Engineer: The target is a rubrerythrin diiron-binding domain-containing protein from Actinomycetota.

Target sequence: MTKTPTFIPLLNSVSRAETAAGAAFTAWAQTTTDKRLAKTLRLVAMRESEHGIAFAKRMLELNSEVYDDGLDFTAELTKVVASKRSDLSKMKALGFNKSNPTPDIFDAFFRDKSIDPTTGALLGRYICEERDTGRLLRTEHDRLHAAEKKRKARGNR

Starting minibinder: QENFSSSKEDAYKAFKGLYYFGLYEGMSKESVAKMILEYAKRQKDPFLEKLAEKALELVKKGEDFDPEDLAKEVFG

Analyst: All structures and effects on binding discussed here are model predictions, not laboratory measurements.

Engineer: What does K13H do in the binder's first helix?

Analyst: It ranks about level with the starting design, which remains the parent. Lys13 lies against the target's Thr6 and forms a salt bridge with its Asp112. Histidine loses the bridge but touches both residues, so the charge pair seems dispensable.

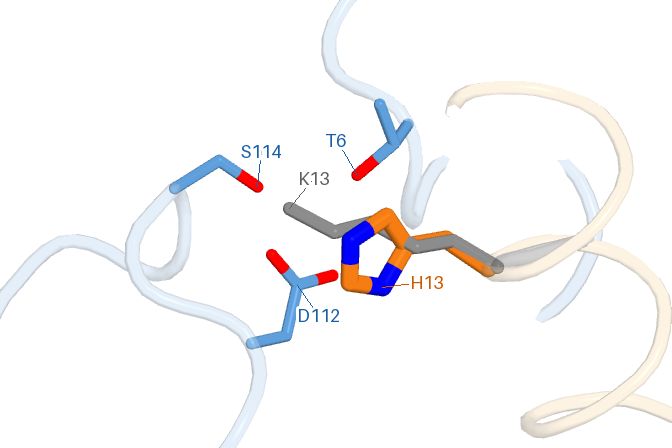
K13H near target Thr6 and Asp112, with the old side chain gray, the new one orange and target residues blue. The close-ups each come from a single predicted structure, whose polar contacts are dashed; the text goes by what most predictions agree on, which may be fewer bonds.

Engineer: How about D10H, K16I and Y24F together, all in that helix?

Analyst: They are predicted to boost binding greatly, and this variant becomes the parent. His10 keeps the contact with target Thr6 and adds a hydrogen bond to the backbone of target Thr4. Ile16, like the lysine, only grazes target Ala108. Phe24 still touches target Glu130 but lacks the hydroxyl that bonded to it. No single mutation can take the credit.

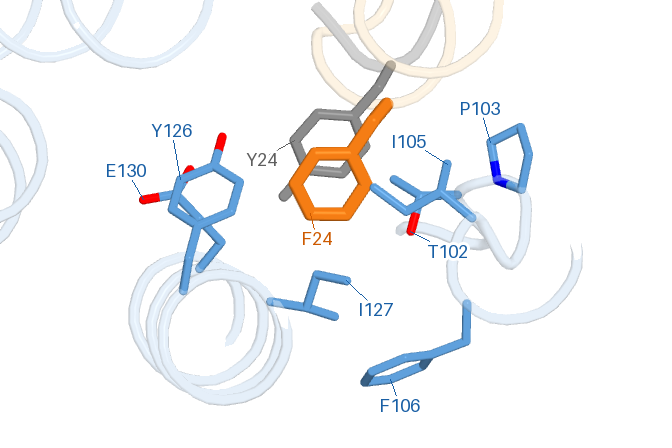
Y24F among target Thr102, Ile105, Phe106, Tyr126 and Glu130.

Engineer: And F4W, L23E and Y39K?

Analyst: That variant ranks far worse, with no reliable placement on the target. In the parent, Phe4 makes no lasting contact, Leu23 touches target Pro103, and Tyr39, in the second helix, rests on target Asp69 and Leu71. Putting charges at those packing positions may be the cost, though the mutations cannot be separated.

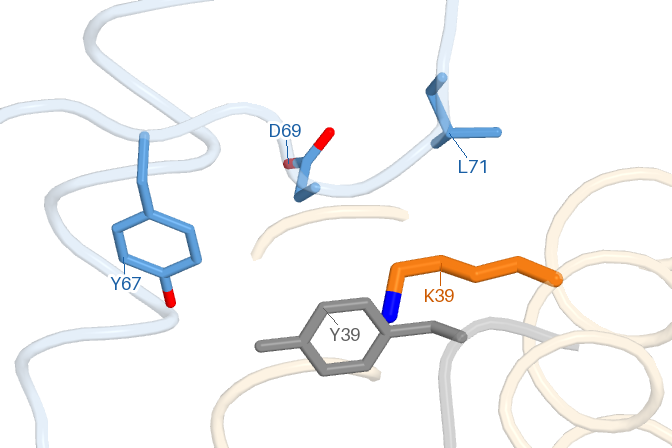
Y39K beside target Tyr67, Asp69 and Leu71.

Engineer: What if F24Y puts the tyrosine back?

Analyst: It is computed to be favorable and is carried forward. The binder's Tyr24 regains its hydrogen bond to target Glu130, plausibly because a hydroxyl suits that carboxylate better than a bare ring. This suggests the earlier gain came from D10H, K16I or both, despite Y24F.

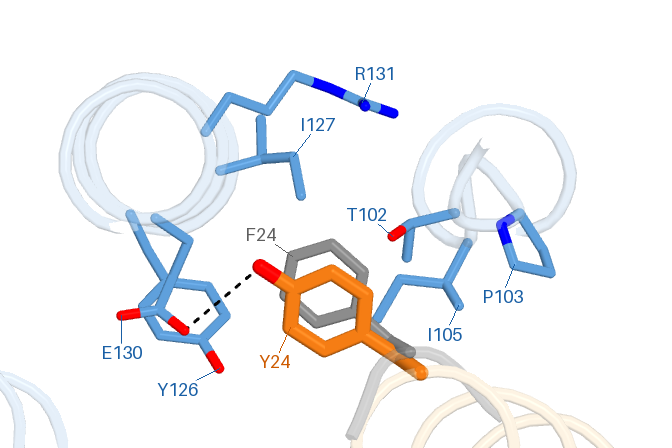
F24Y near target Thr102, Tyr126 and Glu130.

Engineer: What happens with E25D and E68M?

Analyst: The pair is expected to hurt badly, and the model cannot dock the variant convincingly. The binder's Glu25 sits near the like charges of target Glu18 and Glu130, and aspartate keeps that charge on a shorter arm. Methionine removes the salt bridge from Glu68, in the binder's fourth helix, to target Arg111. Either could be responsible.

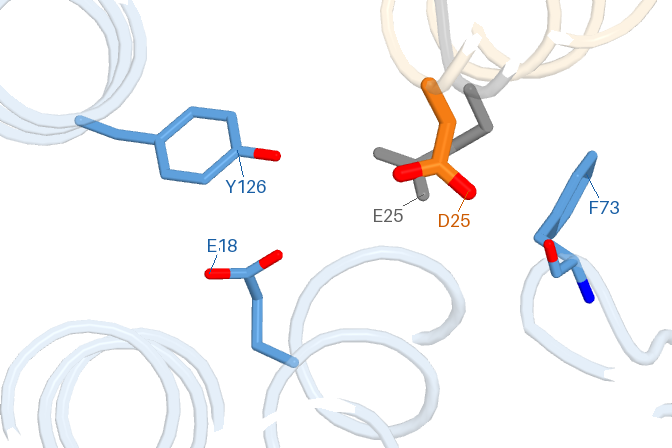
E25D near target Glu18, Phe73 and Tyr126.

Engineer: How does K13H fare on the current parent?

Analyst: This time it ranks better and is kept. His13 again touches target Thr6 and Asp112 without the salt bridge. Elsewhere, the binder's Ile16 settles on target Ala108, its Phe21 reaches target Phe109, and its Asp66 replaces Glu68 as the partner of target Arg111. The benefit may lie in these shifts, and it appears to depend on having His10, Ile16 or both.

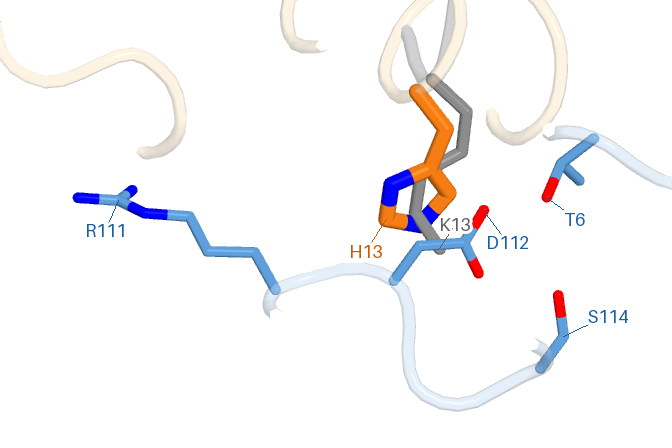
K13H beside target Thr6, Arg111 and Asp112.

Engineer: What about F21L, also in the first helix?

Analyst: It is predicted to diminish binding sharply. The binder's Phe21 nestles among target Leu10, Ser13, Val14, Ala17, Phe73 and Phe109. Leucine loses Leu10, Ala17 and Phe109 from that set. It is hydrophobic too, but probably too small to fill this largely nonpolar pocket.

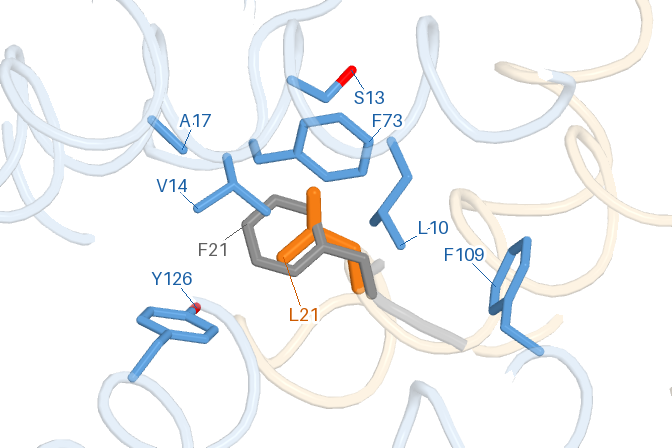
F21L among target Leu10, Ser13, Val14, Ala17, Phe73 and Phe109.

Engineer: And R42H, in the second helix?

Analyst: That is computed to be strongly unfavorable. The binder's Arg42 donates hydrogen bonds to the backbone of Asp69 and Gly70 in a target loop, whereas histidine makes no stable contact. Arginine's long reach and guanidinium tip seem well matched to those carbonyls.

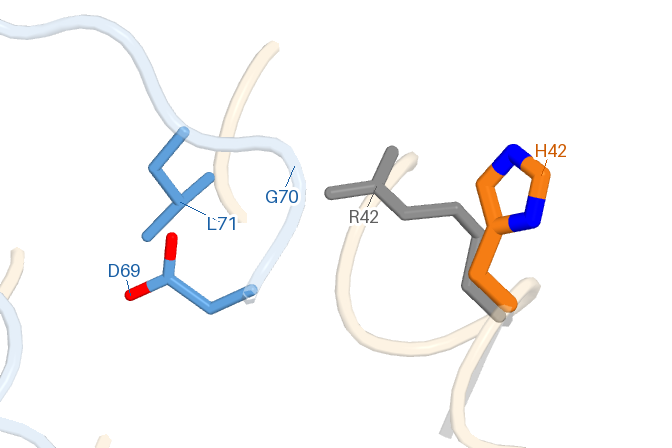
R42H facing target Asp69, Gly70 and Leu71.

Engineer: What does M27F do in the loop after the binder's first helix?

Analyst: It ranks far worse. Both side chains touch target Phe73, so that contact alone does not explain the drop. The binder's Phe21 does lose target Phe109, hinting that a rigid ring here nudges its neighbor out of place.

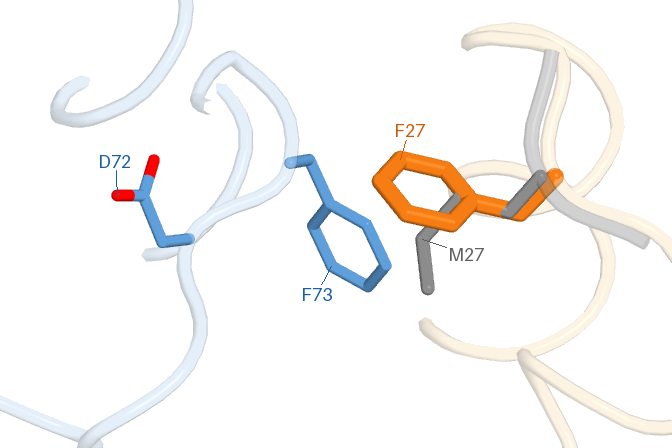
M27F beside target Asp72 and Phe73.

Engineer: What about K8Q with M27L?

Analyst: Together they are expected to help, giving a new parent. Position 8, in the binder's first helix, stays clear of the target, and Leu27 keeps the contact with target Phe73. Meanwhile the binder's Met35 gains target Asp72, and its Tyr39 forms a hydrogen bond to target Tyr67. The second helix may sit better, though neither mutation is isolated.

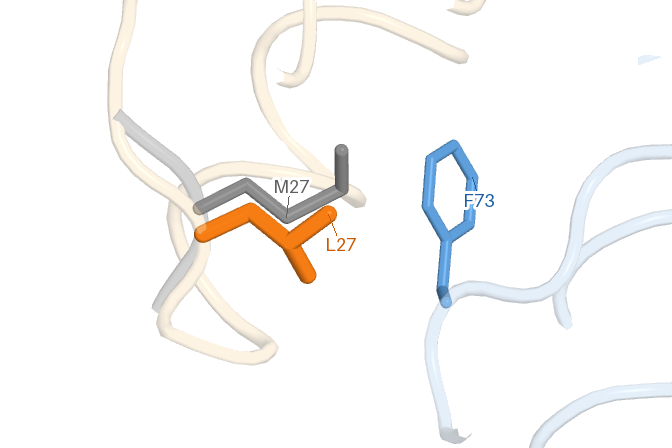
M27L against target Phe73.

Engineer: How does Y24T compare?

Analyst: It is computed to be unfavorable. The binder's Tyr24 lies against target Ile105 and Phe106 while bonding to target Glu130. Threonine trades all this for a hydrogen bond to the Ile105 backbone. A hydroxyl evidently does less without the ring that extends its reach and supplies packing.

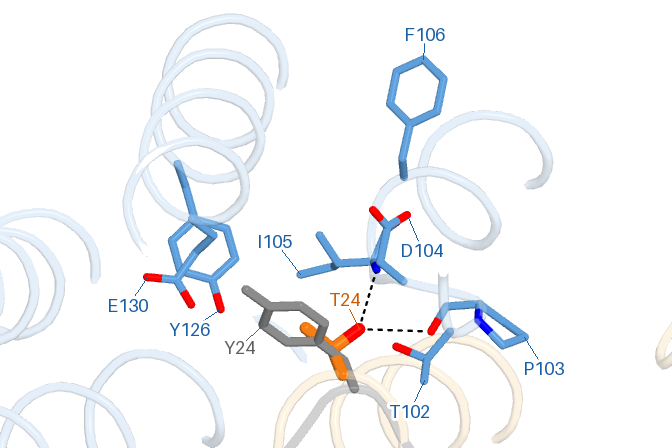
Y24T near target Ile105, Phe106 and Glu130.

Engineer: Suppose H13Y, G17Y and Q43F go in together?

Analyst: The variant ranks far worse, and it docks differently. Tyr13 leaves target Thr6 and Asp112 for Phe110. Gly17 only skimmed target Leu10 and Phe109, while Tyr17 meets target Phe110, Leu123, Ile127 and nearby glycines. Position 43 moves from the edge of target Tyr67 to Asp132. The original fit may have no room for a ring at 17, but that is untested alone.

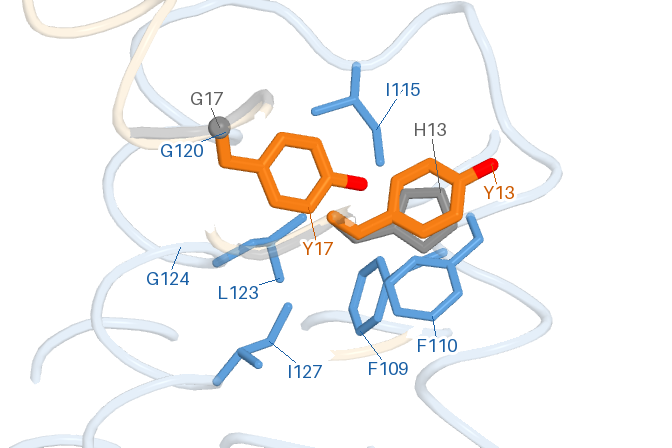
G17Y and H13Y near target Phe110, Leu123 and Ile127, with the parent laid onto the variant's pose.

Engineer: And L18V, L27Y and Y39H?

Analyst: They are predicted to diminish binding substantially. Val18, in the binder's first helix, keeps target Pro9 but exchanges target Leu71 for Phe73. His39 loses the hydrogen bond to target Tyr67. Tyr27 and His39 gain bonds to the target backbone at Asp72 and Asp69, respectively, which apparently do not compensate. The blame cannot be divided, although a ring at 27 also fared poorly alone.

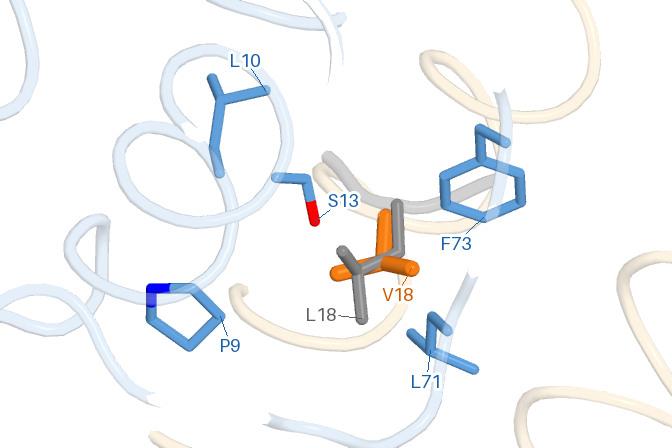
L18V near target Pro9, Leu71 and Phe73.

Engineer: What does reversing a charge with R42E do?

Analyst: It is expected to hurt severely, and no dependable complex emerges. Glutamate cannot donate arginine's hydrogen bonds to the backbone of target Asp69 and Gly70, and it brings negative charge to an acidic loop. As with histidine, losing those bonds is a likely cause.

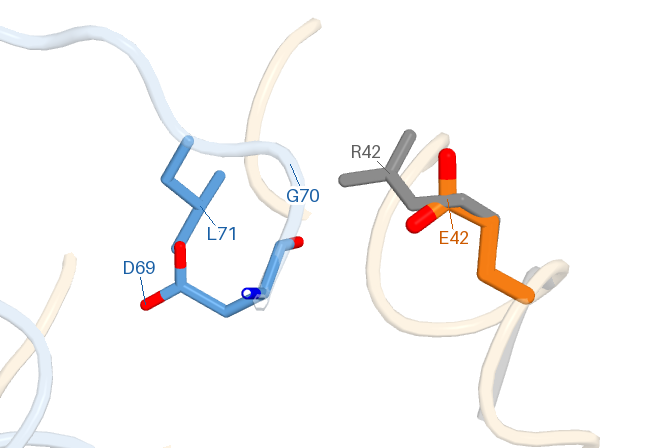
R42E by target Asp69 and Gly70, with the variant laid onto the parent's pose.

Engineer: How about M35K in the second helix?

Analyst: It is computed to be roughly neutral, so the parent stands. Met35 lies along target Leu71, Asp72 and Phe73. Lysine loses Asp72 but keeps the others and bonds to the Leu71 backbone. Its long hydrocarbon stem can probably stand in for methionine.

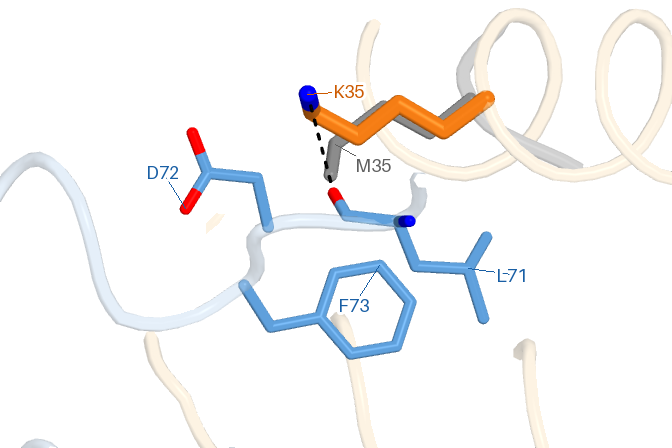
M35K along target Leu71, Asp72 and Phe73.

Engineer: What comes of E9Q, Y39D and D66E?

Analyst: The combination is computed to be highly unfavorable, leaving the binder's placement uncertain. Glu9 only brushed target Thr6, and D66E lengthens the binder loop residue paired with target Arg111. Y39D removes the ring that met target Tyr67 and Leu71 and puts an acid near target Asp69. That makes it the likeliest cause on chemical grounds, though it is not isolated.

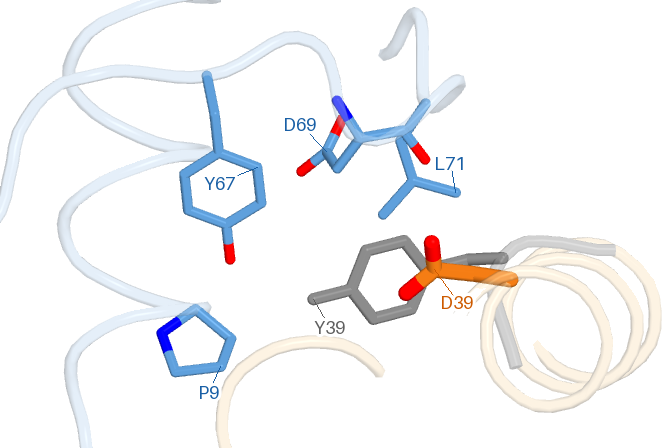
Y39D near target Tyr67, Asp69 and Leu71.

Engineer: And L18I with R42W?

Analyst: This variant ranks far below the parent. Ile18 holds target Leu71 but loses target Pro9. Trp42 touches target Asp69 without arginine's backbone hydrogen bonds. That fits the other replacements at 42, so the isoleucine's own effect remains unclear.

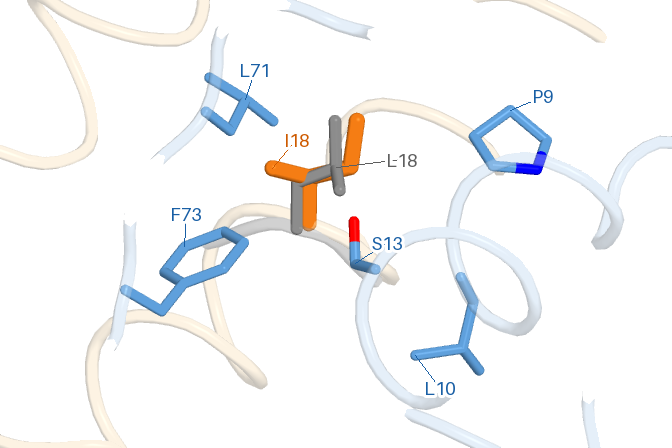
L18I near target Pro9, Leu10 and Leu71.

Engineer: What about a polar side chain in the binder's loop, L27N?

Analyst: It is predicted to leave binding about the same, and Leu27 stays. Asparagine still touches target Phe73 and adds a bond to its backbone, while the binder's Met35 loses target Leu71 and Asp72. These may offset each other. Position 27 seems to depend more on modest size than on hydrophobicity.

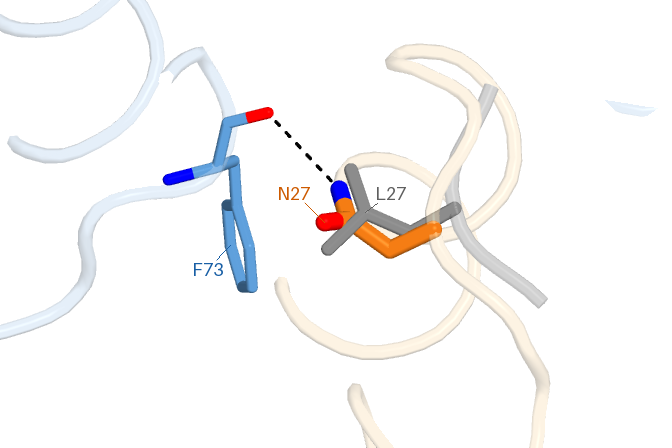
L27N beside target Phe73.

Engineer: What does F21D do?

Analyst: It is expected to hurt greatly, and the model finds no trustworthy binding arrangement. Aspartate would put a small, charged group where the ring met target Leu10, Val14, Phe73 and Phe109. Like leucine, it presumably underfills the pocket, with the added cost of burying a charge.

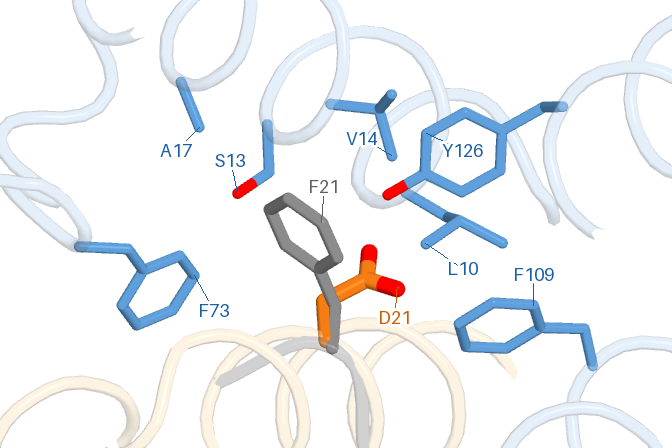
F21D among target Leu10, Val14, Phe73 and Phe109, with the variant laid onto the parent's pose.

Engineer: Which design comes out best overall?

Analyst: The one carrying K8Q, D10H, K13H, K16I and M27L. It ranks far better than the start, and its interface is predicted with confidence.

Final sequence: QENFSSSQEHAYHAFIGLYYFGLYEGLSKESVAKMILEYAKRQKDPFLEKLAEKALELVKKGEDFDPEDLAKEVFG

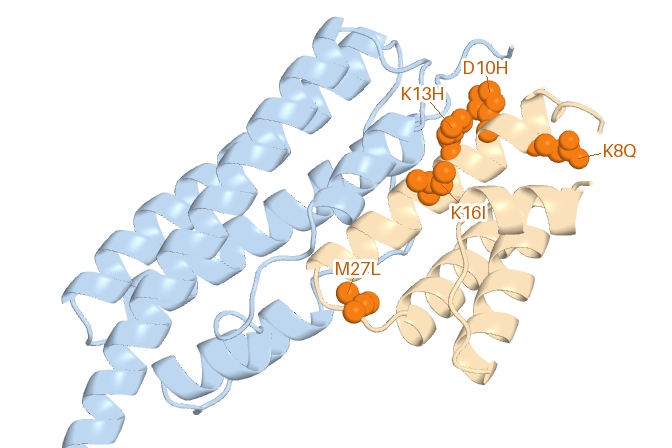
The whole final complex, with the target pale blue, the binder pale orange and side chains that differ from the start as orange spheres.

Engineer: What does this target want from a binder?

Analyst: The predictions favor a large aromatic side chain at binder position 21, filling the pocket between target Leu10, Val14, Phe73 and Phe109. They favor tyrosine at 24, packing on target Ile105 and Phe106 and bonding to Glu130, and arginine at 42, reaching the backbone of target Asp69 and Gly70. The binder's Leu18 and Tyr39 flank target Leu71 and look worth keeping, although they changed only alongside other mutations.

Histidines at binder positions 10 and 13 suit the patch around target Thr6, with the support for His10 shared with Ile16 and the benefit of His13 depending on that background. Near target Phe73 there is more freedom: leucine or asparagine serves at binder position 27, and methionine or lysine at 35.

The predictions argue against shrinking or charging the binder's residue 21, shortening 24, replacing Arg42 or putting a ring at 27. Combinations that add bulk at 17 or a charge at 39 also fare poorly, and a new hydrogen bond is not reliably worth the packing given up for it.